The binder covers a surface of the YbjN domain-containing protein from Aurantimonas that combines strands bearing aromatic side chains, acidic loops, and helices with a mix of charges.

Target sequence: MWCVPLSGGYPVRFIATLLACLCLAGASQAQTLVKPGEVDQIVDIARGFGSGTLEKDETEYVRGRIDGTLYVIFFNDCNSDRSECQSLQFYASWDGVPVDQAAINGWNRDKRFAKAYVDAENDPVLEMDVNLRHGVTRGNLEDTFDWWRLSLREFKSGVLKL

Starting minibinder, 79 residues: QKDKKYKQREDDDEYEDGLSDAEQVEKNKKLLAELMKKYGVKGLTQEDIDNMSYPEAMRELAEQHPEGAEEFREALANR

Folding the sequences together gives this model.
């Protein structure tokens, strides 16, 4: 008497393979990065906060306005042909507006992100350096612009009394 | 060290890209409001949207509907 072989079973490896495929198909959504040399994205973000224009005179920089306040973005840490710049410098200054050194020191002690100083012409300056090495998300850079906007507003009203 | 052209002055020229700063911001806010409606941003009334600042509106749209935030960014790039 001989036994009939059993058939029609699915191996456990087949079910595990399907589950593994389904897990891999759930890949995370890719994020957009702003990398060194992507000046057009930086200008586009600036135009969301107000105005922004790429200027090319003695050097390349962004000129813009937020809430009517003029600022500039300089490109720093560049390779020799300036095709890739690893950092931004937000810069604002007020020609002929007097300010106390004690007020500047208080700002730098109490405020985050942007630093202040008085330049060689005794004009107040607000600066913020931003690292772009290896890229940042566009949302990260947009949030950085929002910190710059708040810093401009608070420096103008709180330190410069404008 | 920096040239005076980089400094805020009383007589600054506000004419950039053919629009004033205020007109540019207002145009951007209107487009964001349209996109927030198009993509169905939740938890906000129309009055809320109309009174939001640009950074608030952009952050809300990007959190709920990243594809809507991308559409806005593309619209800015094409101007």
């Amino acid at each position: 008497m001989w036994c009939v072989p059993l058939s029609g079973g699915y191996p456990v490896r087949f079910i595990a393979t399907l589950l593994a495929c389904l897990c891999l198909a759930g890949a995370s959504q890719a994020q957009t990065l702003v990398k060194p040399g992507e000046v057009d994205q930086i200008v586009d973000i600036a135009r969301g906060f107000g105005s922004g224009t790429l200027e090319k005179d003695e050097t390349e920089y962004v000129r813009g306005r937020i809430d009517g306040t003029l600022y500039v973005i300089f490109f720093n840490d560049c390779n020799s042909d300036r095709s890739e710049c690893q950092s931004l410098q937000f810069y604002a200054s007020w020609d002929g507006v007097p300010v106390d050194q004690a007020a500047i020191n208080g700002w730098n002690r109490d405020k985050r992100f942007a630093k202040a100083y008085v330049d060689a012409e005794n004009d107040p300056v607000l600066e913020m350096d931003v690292n772009l090495r290896h890229g940042v998300t566009r949302g990260n850079l947009e949030d950085t612009f929002d910190w710059w906007r708040l810093s401009l507003r608070e420096f103008k009203s709180g330190v410069l009394k404008l | 060290q920096k040239d005076k052209k980089y400094k805020q002055r009383e007589d600054d020229d506000e004419y950039e890209d053919g629009l004033s700063d205020a007109e540019q911001v207002e145009k951007n806010k209107k487009l964001l409001a349209e996109l927030m409606k198009k993509y169905g941003v939740k938890g906000l009334t129309q009055e809320d949207i109309d009174n939001m600042s640009y950074p608030e509106a952009m952050r809300e749209l990007a959190e709920q509907h990243p594809e809507g935030a991308e559409e806005f960014r593309e619209a800015l790039a094409n101007r």

Every structure and effect described here is predicted, and none comes from measurement. Each mutant is made from the template, meaning the best design so far.

## Mutant 1

What happens when D17P, in a binder loop, is paired with Y54A in helix 3?

Result: The mutant scores below the template and has no reliable pose. Binder Y54 rests on target G48 and F49, a surface alanine probably cannot cover. D17 has no steady contact, but proline restricts the backbone, so either mutation could be responsible.

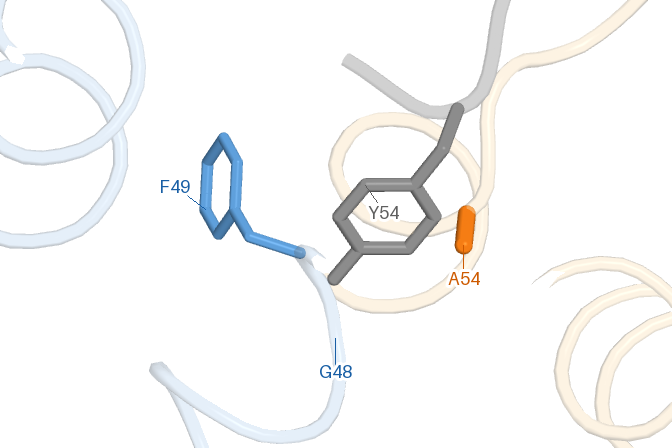
Y54A is shown near target G48 and F49, with the old side chain gray, the new one orange and target residues blue. The close-ups each come from a single predicted structure, whose polar contacts are dashed; the text follows the consensus of the predictions, so the two can differ.

## Mutant 2

How does R73K, in helix 4, compare?

Result: It is a poorer predicted binder, with uncertain placement. Binder R73 forms a salt bridge with target E142 and lies against target R138 despite their like charges. Lysine keeps the charge, so arginine's reach or flat, stackable end may be what matters.

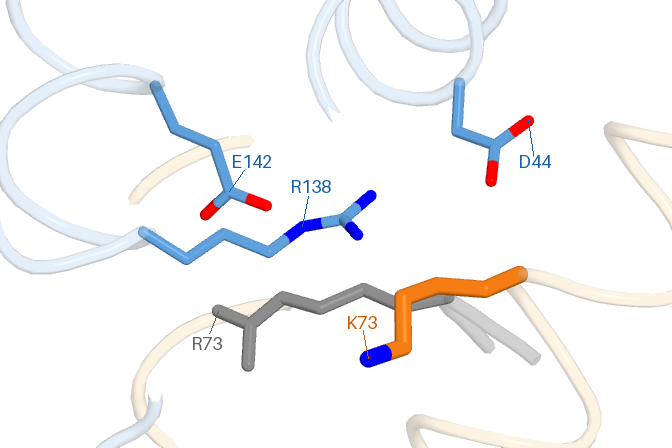
R73K is shown with target D44, R138 and E142.

## Mutant 3

What do K5E, in the N-terminal loop, and Q24Y, in helix 1, do together?

Result: The pair is predicted to diminish binding, and no clear pose emerges. Binder K5 pairs with target D57, which glutamate would likely repel. Binder Q24 sits against target G50, where a ring adds bulk. The two effects are not separated here.

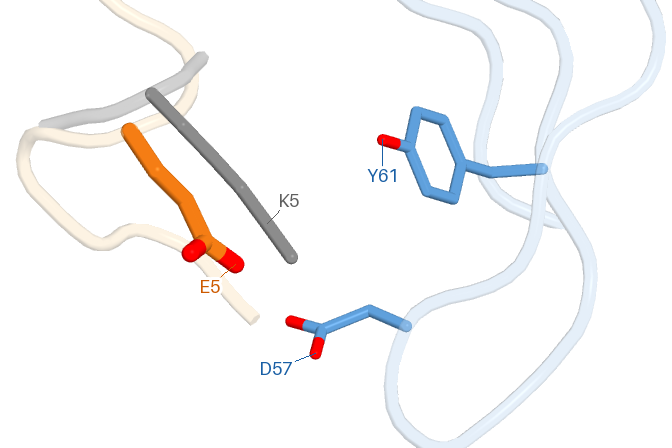
K5E is shown with target D57 and Y61.

## Mutant 4

What follows from Q46K in helix 2 plus R73Q in helix 4?

Result: The modelled interaction gets weaker, and its geometry is unresolved. Neutral glutamine cannot reproduce binder R73's salt bridge to target E142. Binder Q46 has no lasting contact, although a new charge there could also contribute.

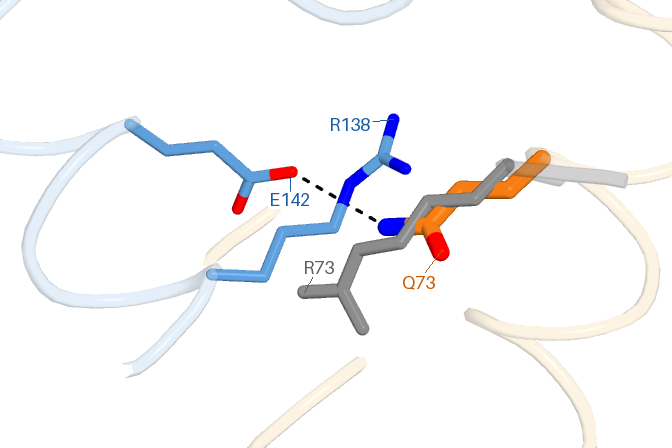
R73Q is shown with target R138 and E142.

## Mutant 5

How do two aromatic mutations, Q24W and the C-terminal R79Y, fare?

Result: They are disfavored by the calculation, which cannot place the binder reliably. Tryptophan may crowd the spot where binder Q24 meets target G50. Binder R79 hydrogen-bonds to target R47 through its backbone, so any effect of tyrosine on that bond would be indirect.

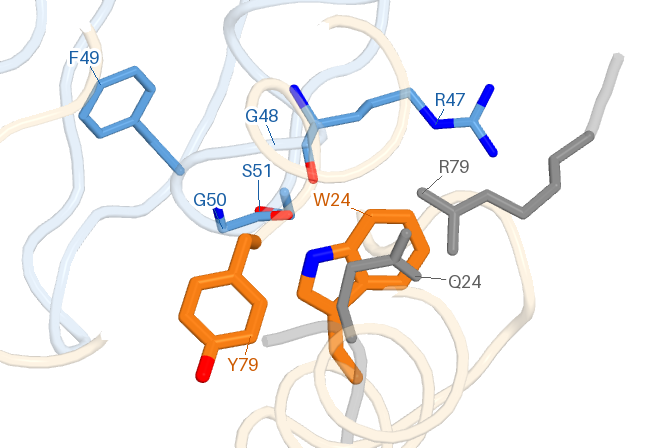
Q24W and R79Y are shown near target R47 and G50, with the mutant laid onto the template's pose.

## Mutant 6

What about K7R in the N-terminal loop with L76V in helix 4?

Result: This is a poorer predicted binder, without a dependable pose. Binder K7 forms salt bridges with target D119, E121 and D123, a cluster that arginine's broader tip may fit less well. Valine also shortens binder L76, which grazes target D44, R47 and G48, so the cause is ambiguous.

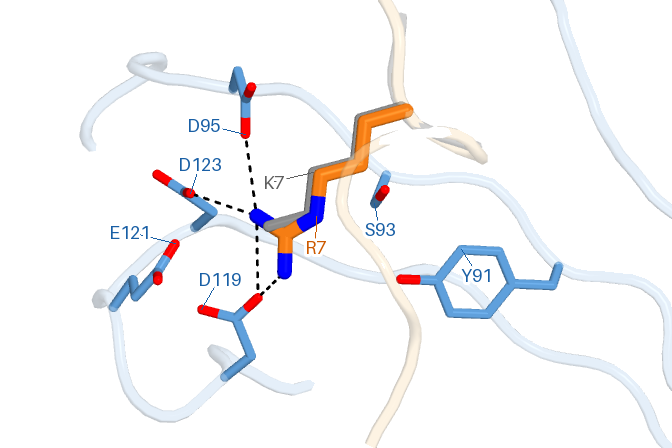
K7R is shown with target D95, D119, E121 and D123.

## Mutant 7

What does L76A do on its own?

Result: It scores below the template, and the pose becomes uncertain. Leucine's faint contacts with target D44, R47 and G48 hardly explain this. Its hydrophobic bulk may help position the binder's helix 4.

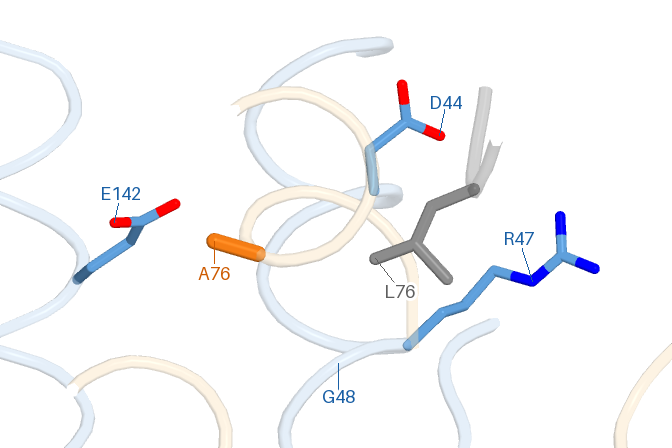
L76A is shown near target D44, R47 and G48, with the mutant laid onto the template's pose.

## Mutant 8

How does the design respond to Y6D in the N-terminal loop?

Result: The modelled interaction gets weaker, with no trustworthy pose. Binder Y6 nestles against target Y61, V72, F74 and Y91. Aspartate is short and costly to strip of water, so it probably suits this hydrophobic patch poorly.

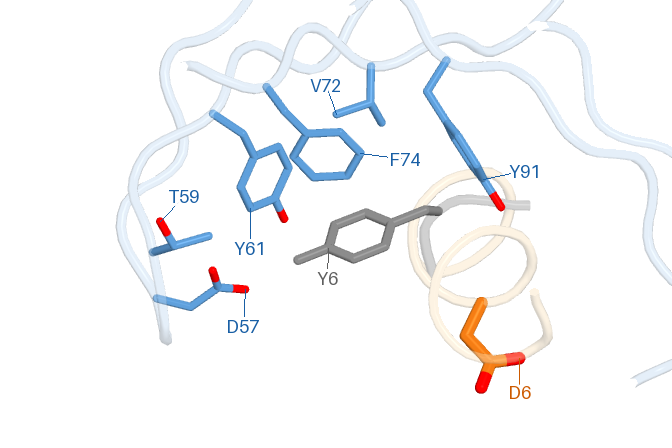
Y6D is shown near target Y61, V72, F74 and Y91, with the mutant laid onto the template's pose.

## Mutant 9

What is the effect of N28Q in helix 1?

Result: It is predicted to boost binding greatly and becomes the template. Binder N28 hydrogen-bonds to the backbone of target R47. Glutamine, one carbon longer, keeps that bond, reaches the backbone of target G50 and leans on R47.

Elsewhere, binder E14 meets target G68 and binder D21 meets target I66 and D67, while binder Y54 and P55 lose contact with target F49. The gain may therefore reflect a wider resettling.

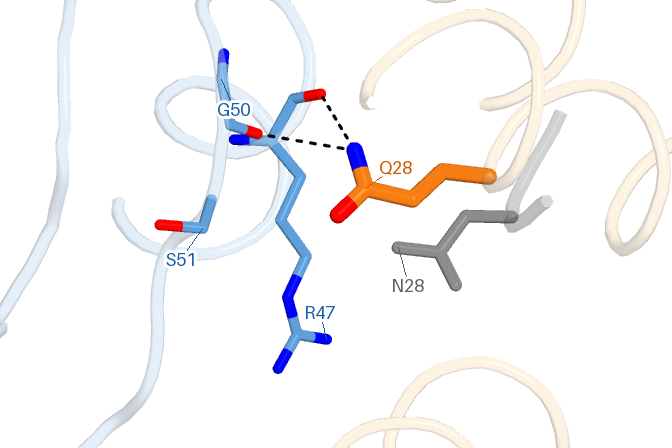
N28Q is shown near target R47, G50 and S51, with the old binder laid onto the new pose.

## Mutant 10

What comes of Q8I in the N-terminal loop with M58Y in helix 3?

Result: The mutant scores far below the template and finds no convincing pose. Binder Q8 hydrogen-bonds to the backbone of target L70 and pairs backbone to backbone with target S93 and D95. Isoleucine lacks the amide for the first bond. Tyrosine may also fit badly where binder M58 meets target D44.

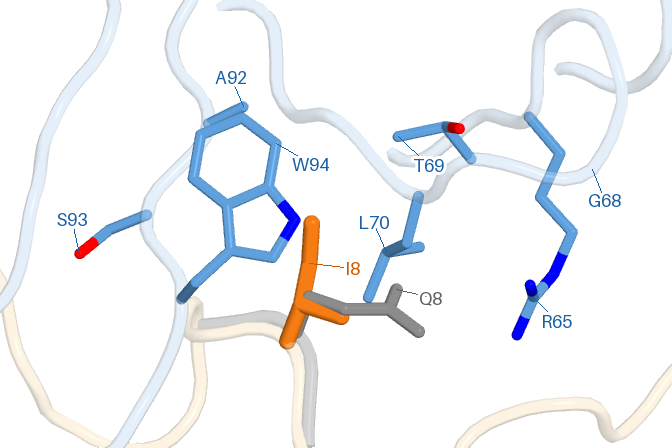
Q8I is shown with target L70, S93 and W94.

## Mutant 11

What happens when the reversal Q28N is combined with H65E in a binder loop?

Result: This is a far better predicted binder, and both mutations enter the template. Binder N28 bonds to the backbones of target R47 and G48. Binder E16 gains a salt bridge with target R63, and binder D21 trades target I66 for G50 and R65.

Only H65E now distinguishes the design from the start, so it accounts for the net gain. Binder E65 has no steady target contact to explain this, and may act through charge or loop conformation.

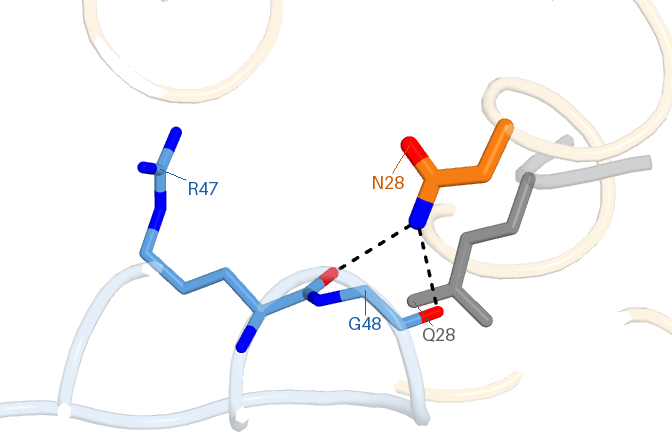
Q28N is shown near target R47 and G48, with the old binder laid onto the new pose.

## Mutant 12

How do E14K, in the N-terminal loop, and M58R, in helix 3, fare together?

Result: They are strongly disfavored by the calculation. Binder R58 gains a salt bridge with target E142, which methionine only brushes. However, binder K14 loses glutamate's contact with target R65, and binder E16 loses its bridge to target R63. Repulsion between lysine and these arginines may outweigh the new pairing, though neither mutation is tested alone.

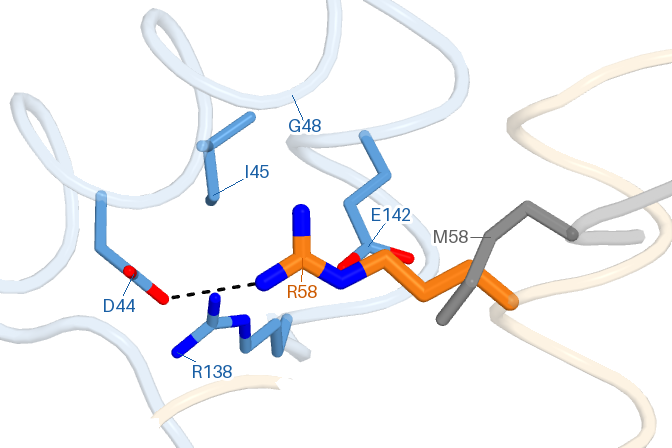
M58R is shown with target D44, R138 and E142.

## Mutant 13

What does E70L do in helix 4?

Result: The modelled interaction gets much weaker. Binder E70 only skims target T32, and leucine has no steady contact, so local changes explain little. Binder D21 and V25 lose contact with target G50 and F49, respectively, suggesting an indirect shift.

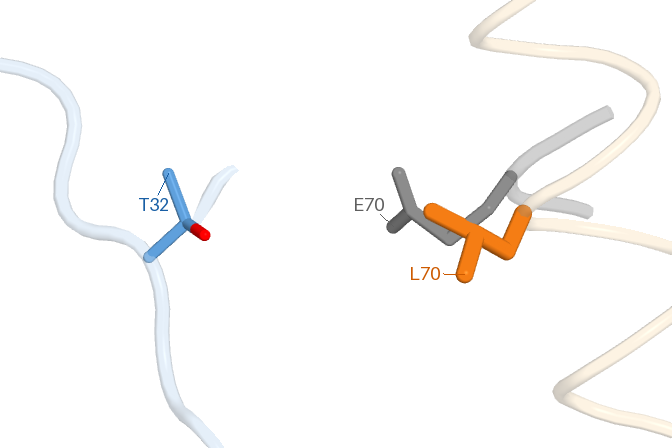
E70L is shown with target T32.

## Mutant 14

How does L76F compare with the template?

Result: It is a much poorer predicted binder. Phenylalanine still lies against target R47, but the backbone hydrogen bond to that residue disappears. Despite new contacts from binder Q8 and Y15, binder E16 loses its bridge to target R63, and binder D21 its packing against target G50 and R65. The larger ring may displace the binder.

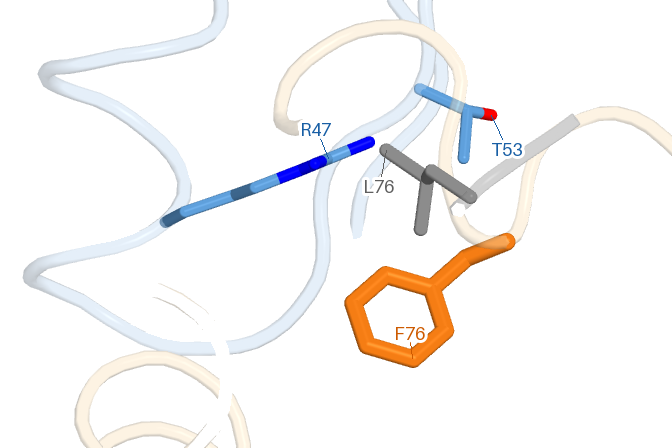
L76F is shown near target R47 and T53, with the old binder laid onto the new pose.

## Mutant 15

What follows from V25H in helix 1 plus P55W in helix 3?

Result: The pair is predicted to diminish binding sharply, leaving the pose undetermined. Both original residues sit against target F49, and binder P55 also meets target D146. Either larger replacement could overcrowd this shared site.

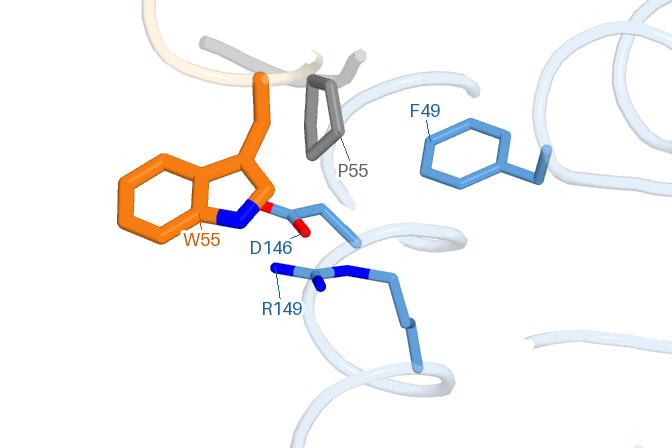
P55W is shown near target F49, D146 and R149, with the mutant laid onto the template's pose.

## Mutant 16

What does Q24Y do by itself?

Result: It scores far below the template. Tyrosine retains the contacts with target G50 and S51, but binder D21 leaves target G50, binder V25 leaves target F49, and binder L76 loses its backbone bond to target R47. The ring seems to be accommodated at the expense of other contacts.

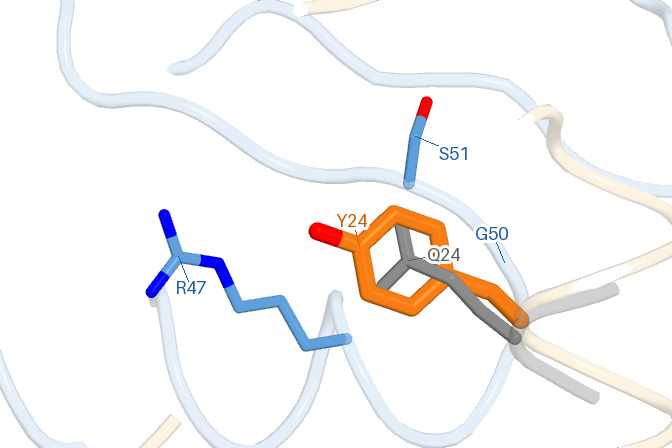
Q24Y is shown with target R47, G50 and S51.

## What the target wants

The best design is mutant 11, which differs from the start only by H65E and is a far better predicted binder, with a confidently modelled interface.

Final sequence: QKDKKYKQREDDDEYEDGLSDAEQVEKNKKLLAELMKKYGVKGLTQEDIDNMSYPEAMRELAEQEPEGAEEFREALANR

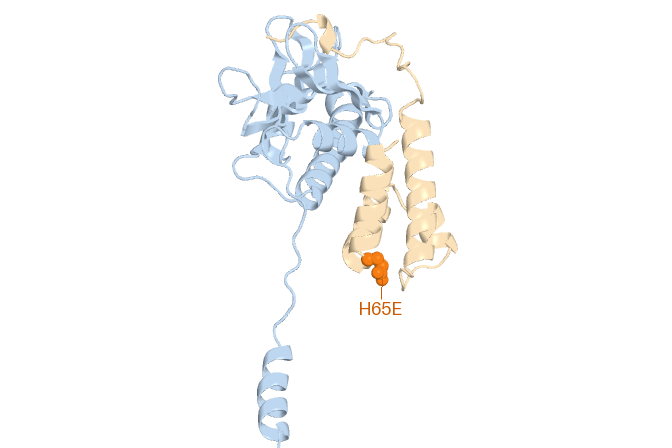
The final complex shows the target in pale blue, the binder in pale orange and the H65E side chain as orange spheres.

In the binder's N-terminal loop, the predictions favor aromatic Y6 on the target's hydrophobic patch. Less directly, they support K5 and K7 beside target acids, a hydrogen-bonding Q8, and acidic E14 and E16 near target R63 and R65.

Around target R47 to S51, the favored design uses binder D21, the amides Q24 and N28, compact V25 and P55, aromatic Y54 and leucine at 76. Binder R59 and R73 pair with the target's helical acids, and glutamate is favored at binder 65 and 70 despite little direct contact.

The calculations argue against aspartate at binder position 6, aromatic rings at 24, lysine at 73, and shrinking or enlarging L76. They also favor judging the interface as a whole, since a new salt bridge can accompany greater losses elsewhere.